# Editing a minibinder against a Bacillota mannosaminyltransferase

The target is N-acetylglucosaminyldiphosphoundecaprenol N-acetyl-beta-D-mannosaminyltransferase from Bacillota.

Target sequence: MNKRISVLSVPIDCVTMDEAVQRILQLTEQPGLHLVATANAEMVMLANENPTLHSILNNASLVVPDGAGILWAAERQGEHVPERVTGVDVTKELFKVAATHQIPVYCLGAAPGVAQRAIDNVSAQVGVLNIAGIHDGFFDSAEEQEIIKSIADSKAKLVFVALGVPKQEQWIAEKLSHLDGVVAIGIGGSFDVLAGNIPRAPEWMQQNRLEWLYRLYLEPQRIGRMLAIPKFMWTVIRNK

Starting binder: MLSEAAREFLEYLEKIFDYVEENDDEDDLEEYALAFILVFKEEIAGDDEEEVAEFTEAAEELLDEYRRRR

Structure prediction before any mutation:
Amino acid sequence: MNKRISVLSVPIDCVTMDEAVQRILQLTEQPGLHLVATANAEMVMLANENPTLHSILNNASLVVPDGAGILWAAERQGEHVPERVTGVDVTKELFKVAATHQIPVYCLGAAPGVAQRAIDNVSAQVGVLNIAGIHDGFFDSAEEQEIIKSIADSKAKLVFVALGVPKQEQWIAEKLSHLDGVVAIGIGGSFDVLAGNIPRAPEWMQQNRLEWLYRLYLEPQRIGRMLAIPKFMWTVIRNK
Amino acid sequence: MLSEAAREFLEYLEKIFDYVEENDDEDDLEEYALAFILVFKEEIAGDDEEEVAEFTEAAEELLDEYRRRR
Repeated sequence: MNKRISVLSVPIDCVTMDEAVQRILQLTEQPGLHLVATANAEMVMLANENPTLHSILNNASLVVPDGAGILWAAERQGEHVPERVTGVDVTKELFKVAATHQIPVYCLGAAPGVAQRAIDNVSAQVGVLNIAGIHDGFFDSAEEQEIIKSIADSKAKLVFVALGVPKQEQWIAEKLSHLDGVVAIGIGGSFDVLAGNIPRAPEWMQQNRLEWLYRLYLEPQRIGRMLAIPKFMWTVIRNK
Repeated sequence: MLSEAAREFLEYLEKIFDYVEENDDEDDLEEYALAFILVFKEEIAGDDEEEVAEFTEAAEELLDEYRRRR
């Protein structure tokens, strides 16, 4: 029996990695679209400012504890979350299980070529994957309609959506709600991590402990994620 | 001479560093330290430049301690 707790009014399921994976597999066999979220400090803080995201998370089939901050906040409330279930790690485990059972997987998001590279790298580790479809996250309204149809026609049971928080959760809830027997999971930057696509800073920046600044230069939206953890913690402390 | 709020904030930063180290995480400790300093200044210390400086020094000392472990 999976306990669900509340952290700053956002539901968190107290599951291990194995329990999360098993629950997701069970959901692929149940009618309807099942949204799975990986909640970290950033997502919780955004949900408290975005009623649409808040509603989506409260109606999600599973909300896994994706971050040290979540575990910390739960412990402070006298609750136990057995381990962190990160979006990258759950994605890896789901690919592994999907390869074993030949579960059809659809991969949507990231820059062109990134999801394919992630699939190639993961396949080298877990074996042949049943890839039902793939599309990058850069599409217009006409392409969007084709993608939605492609997901349905592919008979994918697992849909990985890497469009960023909160867009990915909102997109799943709005555009995929008509699907049946499908689990859709927002995975943020997991394809980028799995693809190994992390440019190195110039040597002088590395030597001066500035590689974090180089990454911020490459990805300015990172500032919101960077600040979310201490803001989350301070909010938890103030609200007791 | 850290205030109580600054000590609590530093303790949470240390827990994050422990977690990163314990889980062999590749996250940059420098990013966490900077994020905590910026939020401490913005949300807690405000215009108290001395309190910001003291917290910053403590956070940097903690960061250096963890770098020596790695």

Every structure and outcome here comes from a computer prediction, and nothing has been measured in a lab.

## Design 1: p.Phe9Trp + p.Ala35Phe

The binder's Phe9, in helix 1, rests against target Pro230 and Trp234, while its Ala35, in helix 2, meets Met226, Leu227 and Pro230. Predicted affinity is much lower with both enlarged, so the starting binder remains the working design. The variant cannot be reliably placed on the target. Crowding around Pro230 is plausible, though either edit could be responsible.

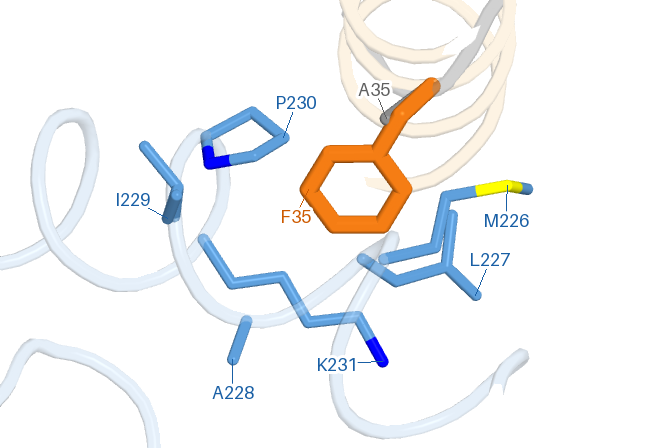
p.Ala35Phe near target Met226, Leu227 and Pro230, with the variant overlaid on the earlier pose (old side chain gray, new orange, target blue). Throughout, dashed lines are the polar contacts of just the one model drawn; the discussion ignores those that don't recur across predictions.

## Design 2: p.Glu43Asp

Glu43, in binder helix 2, only grazes target Lys231 and Trp234. The shorter acid ranks about level and is not kept. Asp43 skims the same residues, suggesting that this peripheral position contributes little with either side chain.

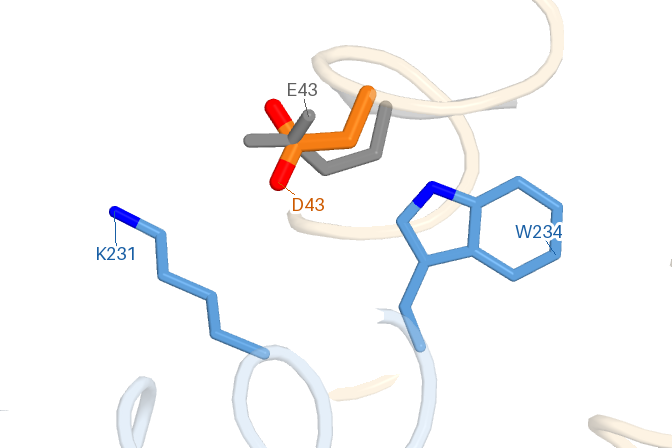
p.Glu43Asp beside target Lys231 and Trp234.

## Design 3: p.Tyr19Leu

In binder helix 1, Tyr19 lies against target Ala68 and Arg84 and hydrogen-bonds to the arginine. With leucine, the modelled interaction gets stronger, and this becomes the working design. Leu19 keeps Ala68 but gives up Arg84. The hydrogen bond appears dispensable, and a wholly nonpolar side chain may suit the spot better.

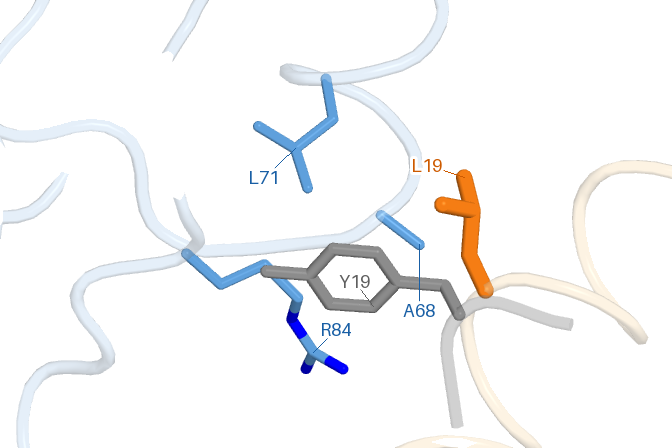
p.Tyr19Leu with target Ala68, Leu71 and Arg84.

## Design 4: p.Asp27Ile

Asp27, in the loop between the binder's first two helices, has no lasting partner on the target. Isoleucine here is computed to be unfavorable and is dropped. Ile27 reaches target Met226, but the binder settles into a different position, which may cost more than the added hydrophobic contact returns.

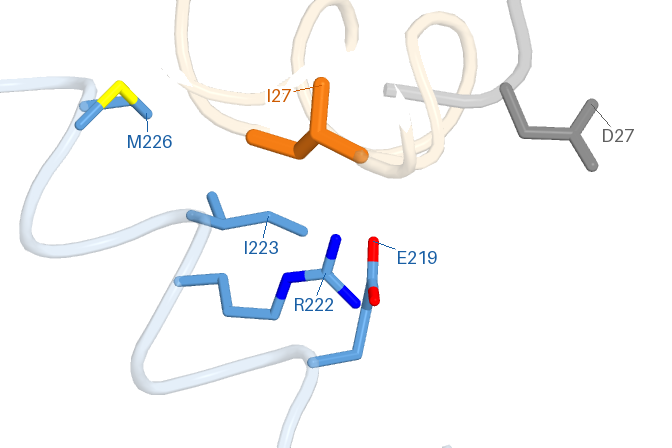
p.Asp27Ile near target Arg222 and Met226, with the old binder overlaid on the new pose.

## Design 5: p.Ile16Val

Ile16, in binder helix 1, touches target Ala68 and Met233. Trimming it to valine makes predicted affinity much lower, and isoleucine stays. No dependable bound arrangement emerges. Valine is just a methylene smaller, so this hydrophobic patch probably needs isoleucine's full reach.

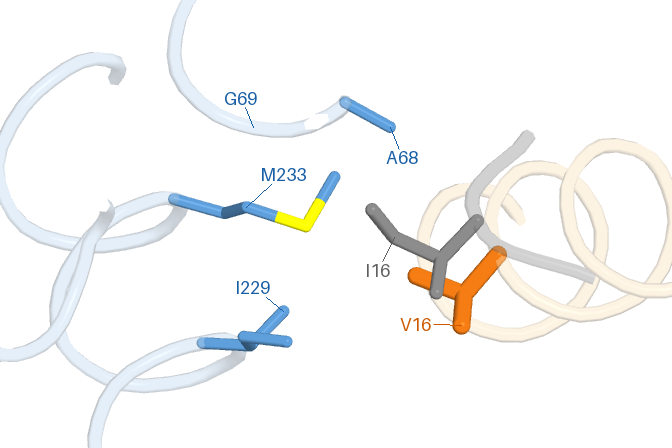
p.Ile16Val among target Ala68, Ile229 and Met233.

## Design 6: p.Asp27Trp + p.Ala35Val

The binder's loop residue Asp27 makes no persistent target contact, whereas Ala35 sits against Met226, Leu227 and Pro230. The pair ranks lower, leaving the working design unchanged. Trp27 picks up target Met226 and Ile229, and Val35 keeps alanine's partners. The edits cannot be separated, but a hydrophobic residue at 27 has again added contact without improving the prediction.

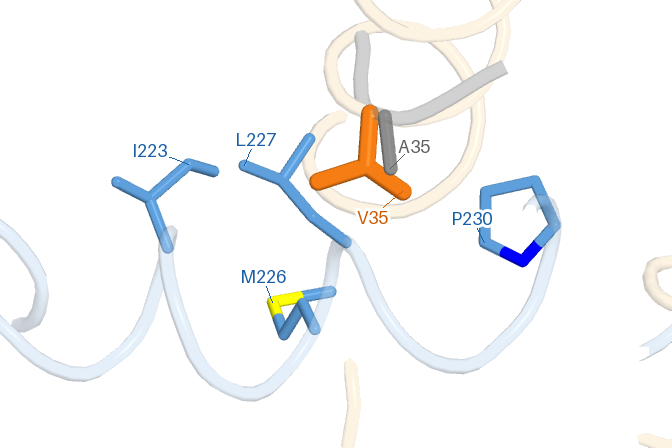
p.Ala35Val facing target Met226, Leu227 and Pro230.

## Design 7: p.Tyr12Ile

From binder helix 1, Tyr12 contacts target Trp72, Met233 and Ile237. Predicted affinity is higher with isoleucine, which joins the working design. Ile12 keeps Met233 and Ile237 and lets go of Trp72. Elsewhere, binder Glu30 gains contact with target Arg209, and binder Phe36 loses Met233. An aliphatic side chain may fit this greasy surface more comfortably than a bulky phenol.

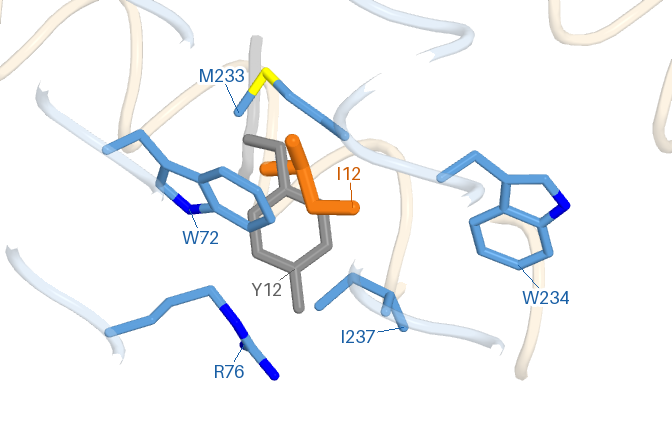
p.Tyr12Ile with target Trp72, Met233 and Ile237.

## Design 8: p.Ile12Lys + p.Leu38Tyr

Binder Ile12 leans on target Met233 and Ile237, and Leu38, in helix 2, on Leu227. The modelled interaction gets much weaker, and neither edit is retained. The binder's placement becomes too uncertain to assign contacts. Burying lysine's charge could be costly, as could fitting tyrosine against Leu227.

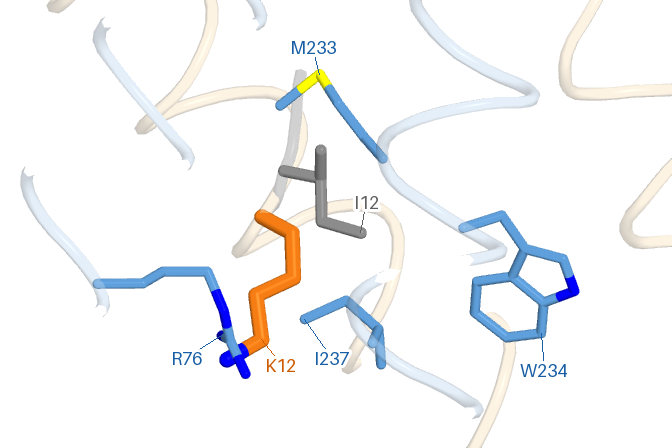
p.Ile12Lys near target Met233 and Ile237, with the variant overlaid on the earlier pose.

## Design 9: p.Ile12Leu + p.Leu19Phe

In the working design, Ile12 touches target Met233 and Ile237, and Leu19 now lies against Leu71 and Trp72. The combination is computed to be favorable, and both edits carry forward. Leu12 adds Trp72 and Trp234 to isoleucine's partners, while Phe19 meets Ala68, Leu71 and Arg84. Binder Glu30 loses target Arg209, and Glu31 loses Met226. Broader hydrophobic coverage may explain the gain, but neither edit can claim it alone.

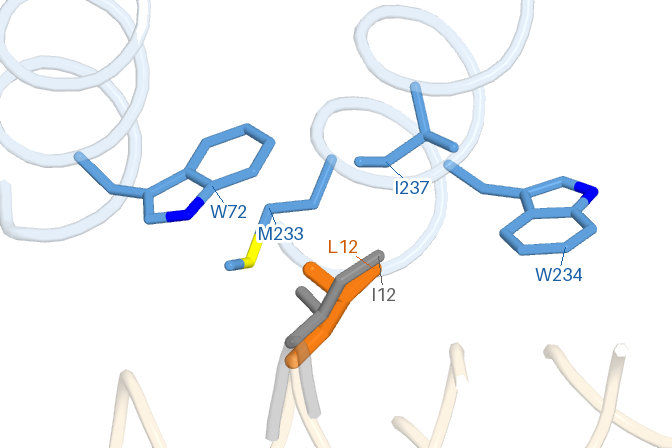
p.Ile12Leu among target Trp72, Met233, Trp234 and Ile237.

## Design 10: p.Asn23Arg + p.Glu30Asp

Asn23, in binder helix 1, has no regular contact with the target, while Glu30, in helix 2, rests on Trp212. This variant ranks lower and is set aside. Neither new residue holds a target contact, the binder moves, and its Asp25 loses a salt bridge to target Arg84. Aspartate may be too short to reach Trp212, although Arg23 could also contribute.

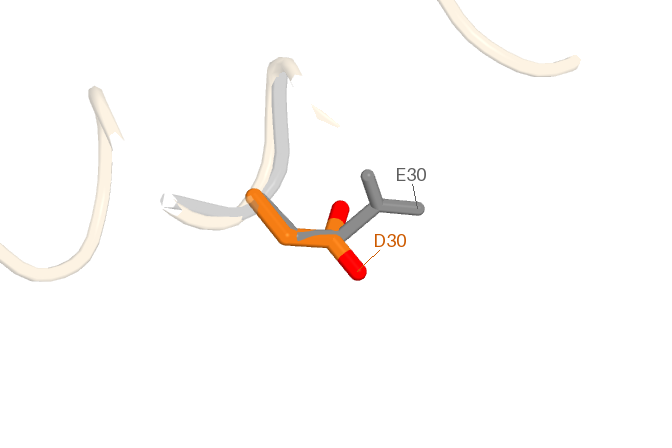
p.Glu30Asp with the old binder overlaid on the new pose and no target residue near enough to draw.

## Design 11: p.Phe36Val

Phe36, in binder helix 2, contacts target Pro230. Predicted affinity is much lower with valine, so phenylalanine stays. Val36 still touches Pro230, and binder Glu31 regains Met226, but over in helix 1, Phe9 loses Pro230 and Leu12 loses Trp234. The ring probably helps support these neighbors in their binding positions.

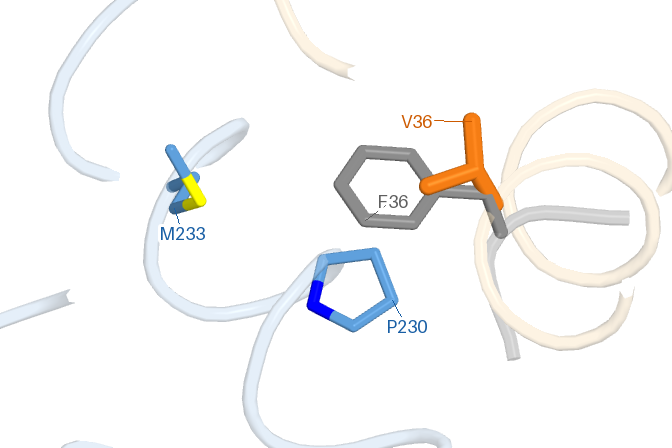
p.Phe36Val beside target Pro230 and Met233.

## Design 12: p.Phe19Ile

Binder Phe19 sits against target Ala68, Leu71 and Arg84. Isoleucine makes the modelled interaction stronger and enters the working design. Ile19 trades Arg84 for Trp72, while binder Asp25 now nestles against Arg84 and Glu31 against Met226. A compact branched side chain may fit the hydrophobic patch while leaving the arginine to the acidic loop. This also suggests that Leu12 could have driven the gain in design 9.

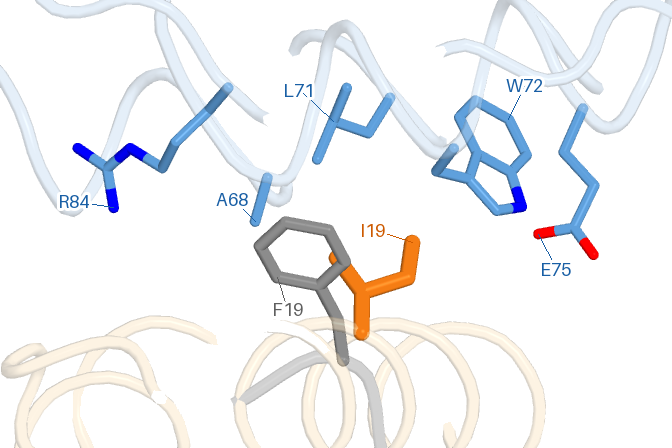
p.Phe19Ile with target Ala68, Leu71, Trp72 and Arg84.

## Design 13: p.Asp27Glu

By now, the binder's Asp27 forms a salt bridge with target Arg84. Predicted affinity is essentially unchanged with glutamate, and aspartate is retained. Glu27 makes the same bridge, though Asp25 no longer nestles against Arg84. Charge seems to matter more than length here.

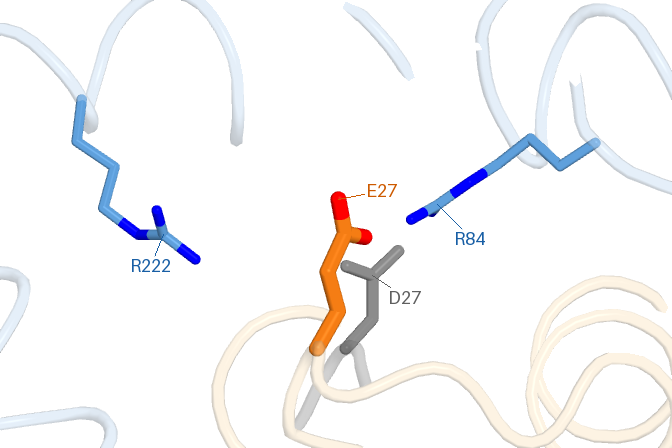
p.Asp27Glu near target Arg84 and Arg222.

## Design 14: p.Lys15Glu + p.Glu22Arg

Both charge reversals are in binder helix 1, where Lys15 lies against target Trp72 and Glu22 has no consistent partner. The pair ranks higher and becomes the working design. Glu15 hydrogen-bonds to Trp72, Arg22 forms a salt bridge with target Glu75, and binder Phe36 recovers Met233. Better polar matching along this target helix is a likely reason, though each edit's share is unknown.

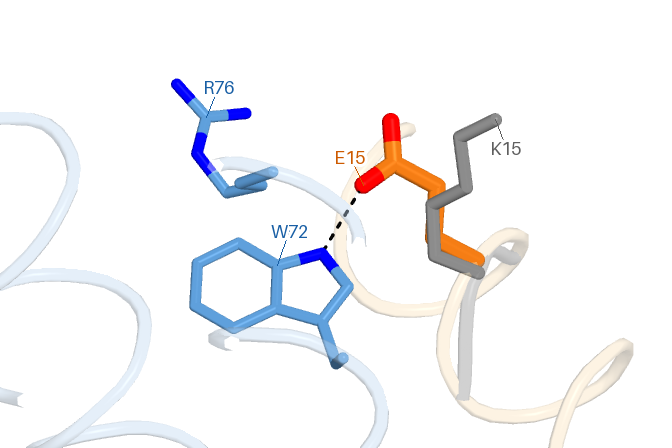
p.Lys15Glu beside target Trp72 and Arg76.

## Design 15: p.Ile44Phe

Ile44, in binder helix 2, touches target Trp234. The modelled interaction holds roughly steady with phenylalanine, which is not adopted. Phe44 meets the same tryptophan, so either hydrophobic shape seems adequate. Binder Glu15 also gains a salt bridge to target Arg76, without an evident payoff.

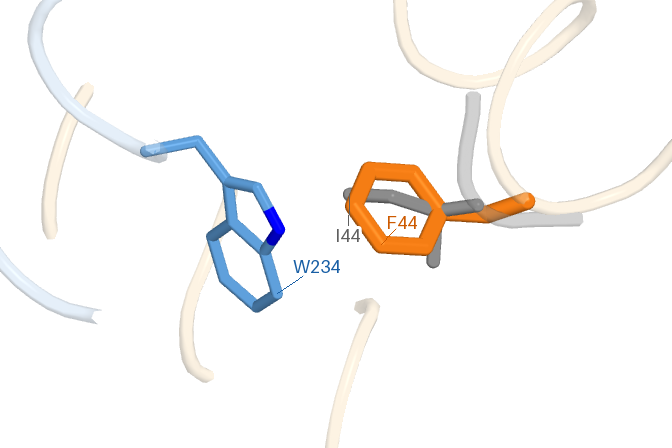
p.Ile44Phe against target Trp234.

## Design 16: p.Ala5Asp

Ala5, early in binder helix 1, brushes target Trp234 and Arg238. Aspartate is computed to be about neutral, and the working design stands. Asp5 makes fuller contact with Trp234 but no salt bridge to Arg238, which may be why it adds little.

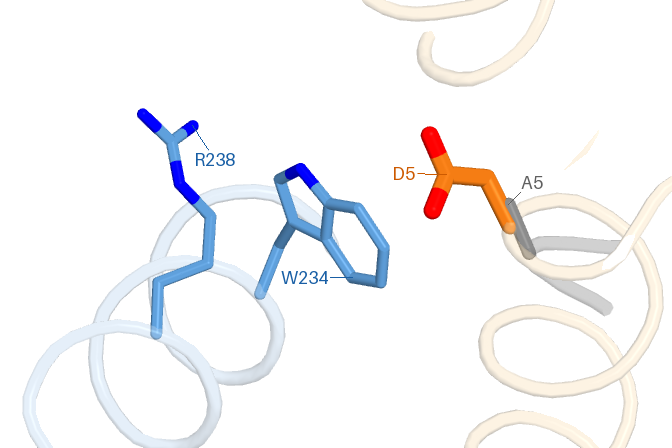
p.Ala5Asp near target Trp234 and Arg238.

## What this target wants from a binder

The best binder is design 14, which differs from the start by p.Tyr12Leu + p.Lys15Glu + p.Tyr19Ile + p.Glu22Arg. It ranks far higher than the starting binder, and its interface is predicted with confidence.

Final binder: MLSEAAREFLELLEEIFDIVERNDDEDDLEEYALAFILVFKEEIAGDDEEEVAEFTEAAEELLDEYRRRR

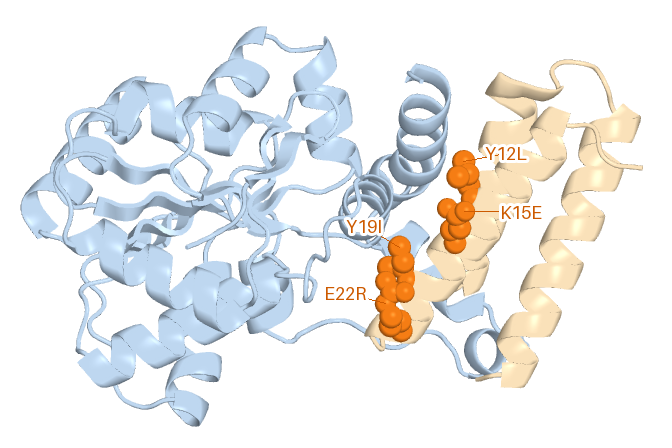
The final complex, with the target pale blue, the binder pale orange and side chains that differ from the start as orange spheres.

The predictions favor a closely fitted hydrophobic center. On binder helix 1, Leu12, Ile16 and Ile19 together cover target Ala68, Leu71, Trp72, Ile229, Met233, Trp234 and Ile237, with branched aliphatic side chains preferred to tyrosine at 12 and 19. Binder Phe9 and Phe36 meet target Pro230, and Ala35, Leu38 and Val39 line Leu227. Position 44 accepts isoleucine or phenylalanine against Trp234.

Around that center, the predictions favor complementary polar groups. Binder Glu15 pairs with target Trp72, and Arg22 with Glu75. Binder acids meet the target's arginines: Glu8 with Arg238, Asp25 and Asp27 with Arg84, Glu30 with Arg209, and Glu31 with Arg222. Most of these pairings were never tested individually.

The clearest things to avoid, by these predictions, are shrinking Ile16 or Phe36 to valine and putting a hydrophobic residue at 27. Larger residues at 9, 35 and 38, lysine at 12, arginine at 23 and aspartate at 30 are also suspect, though each was tried only alongside another edit.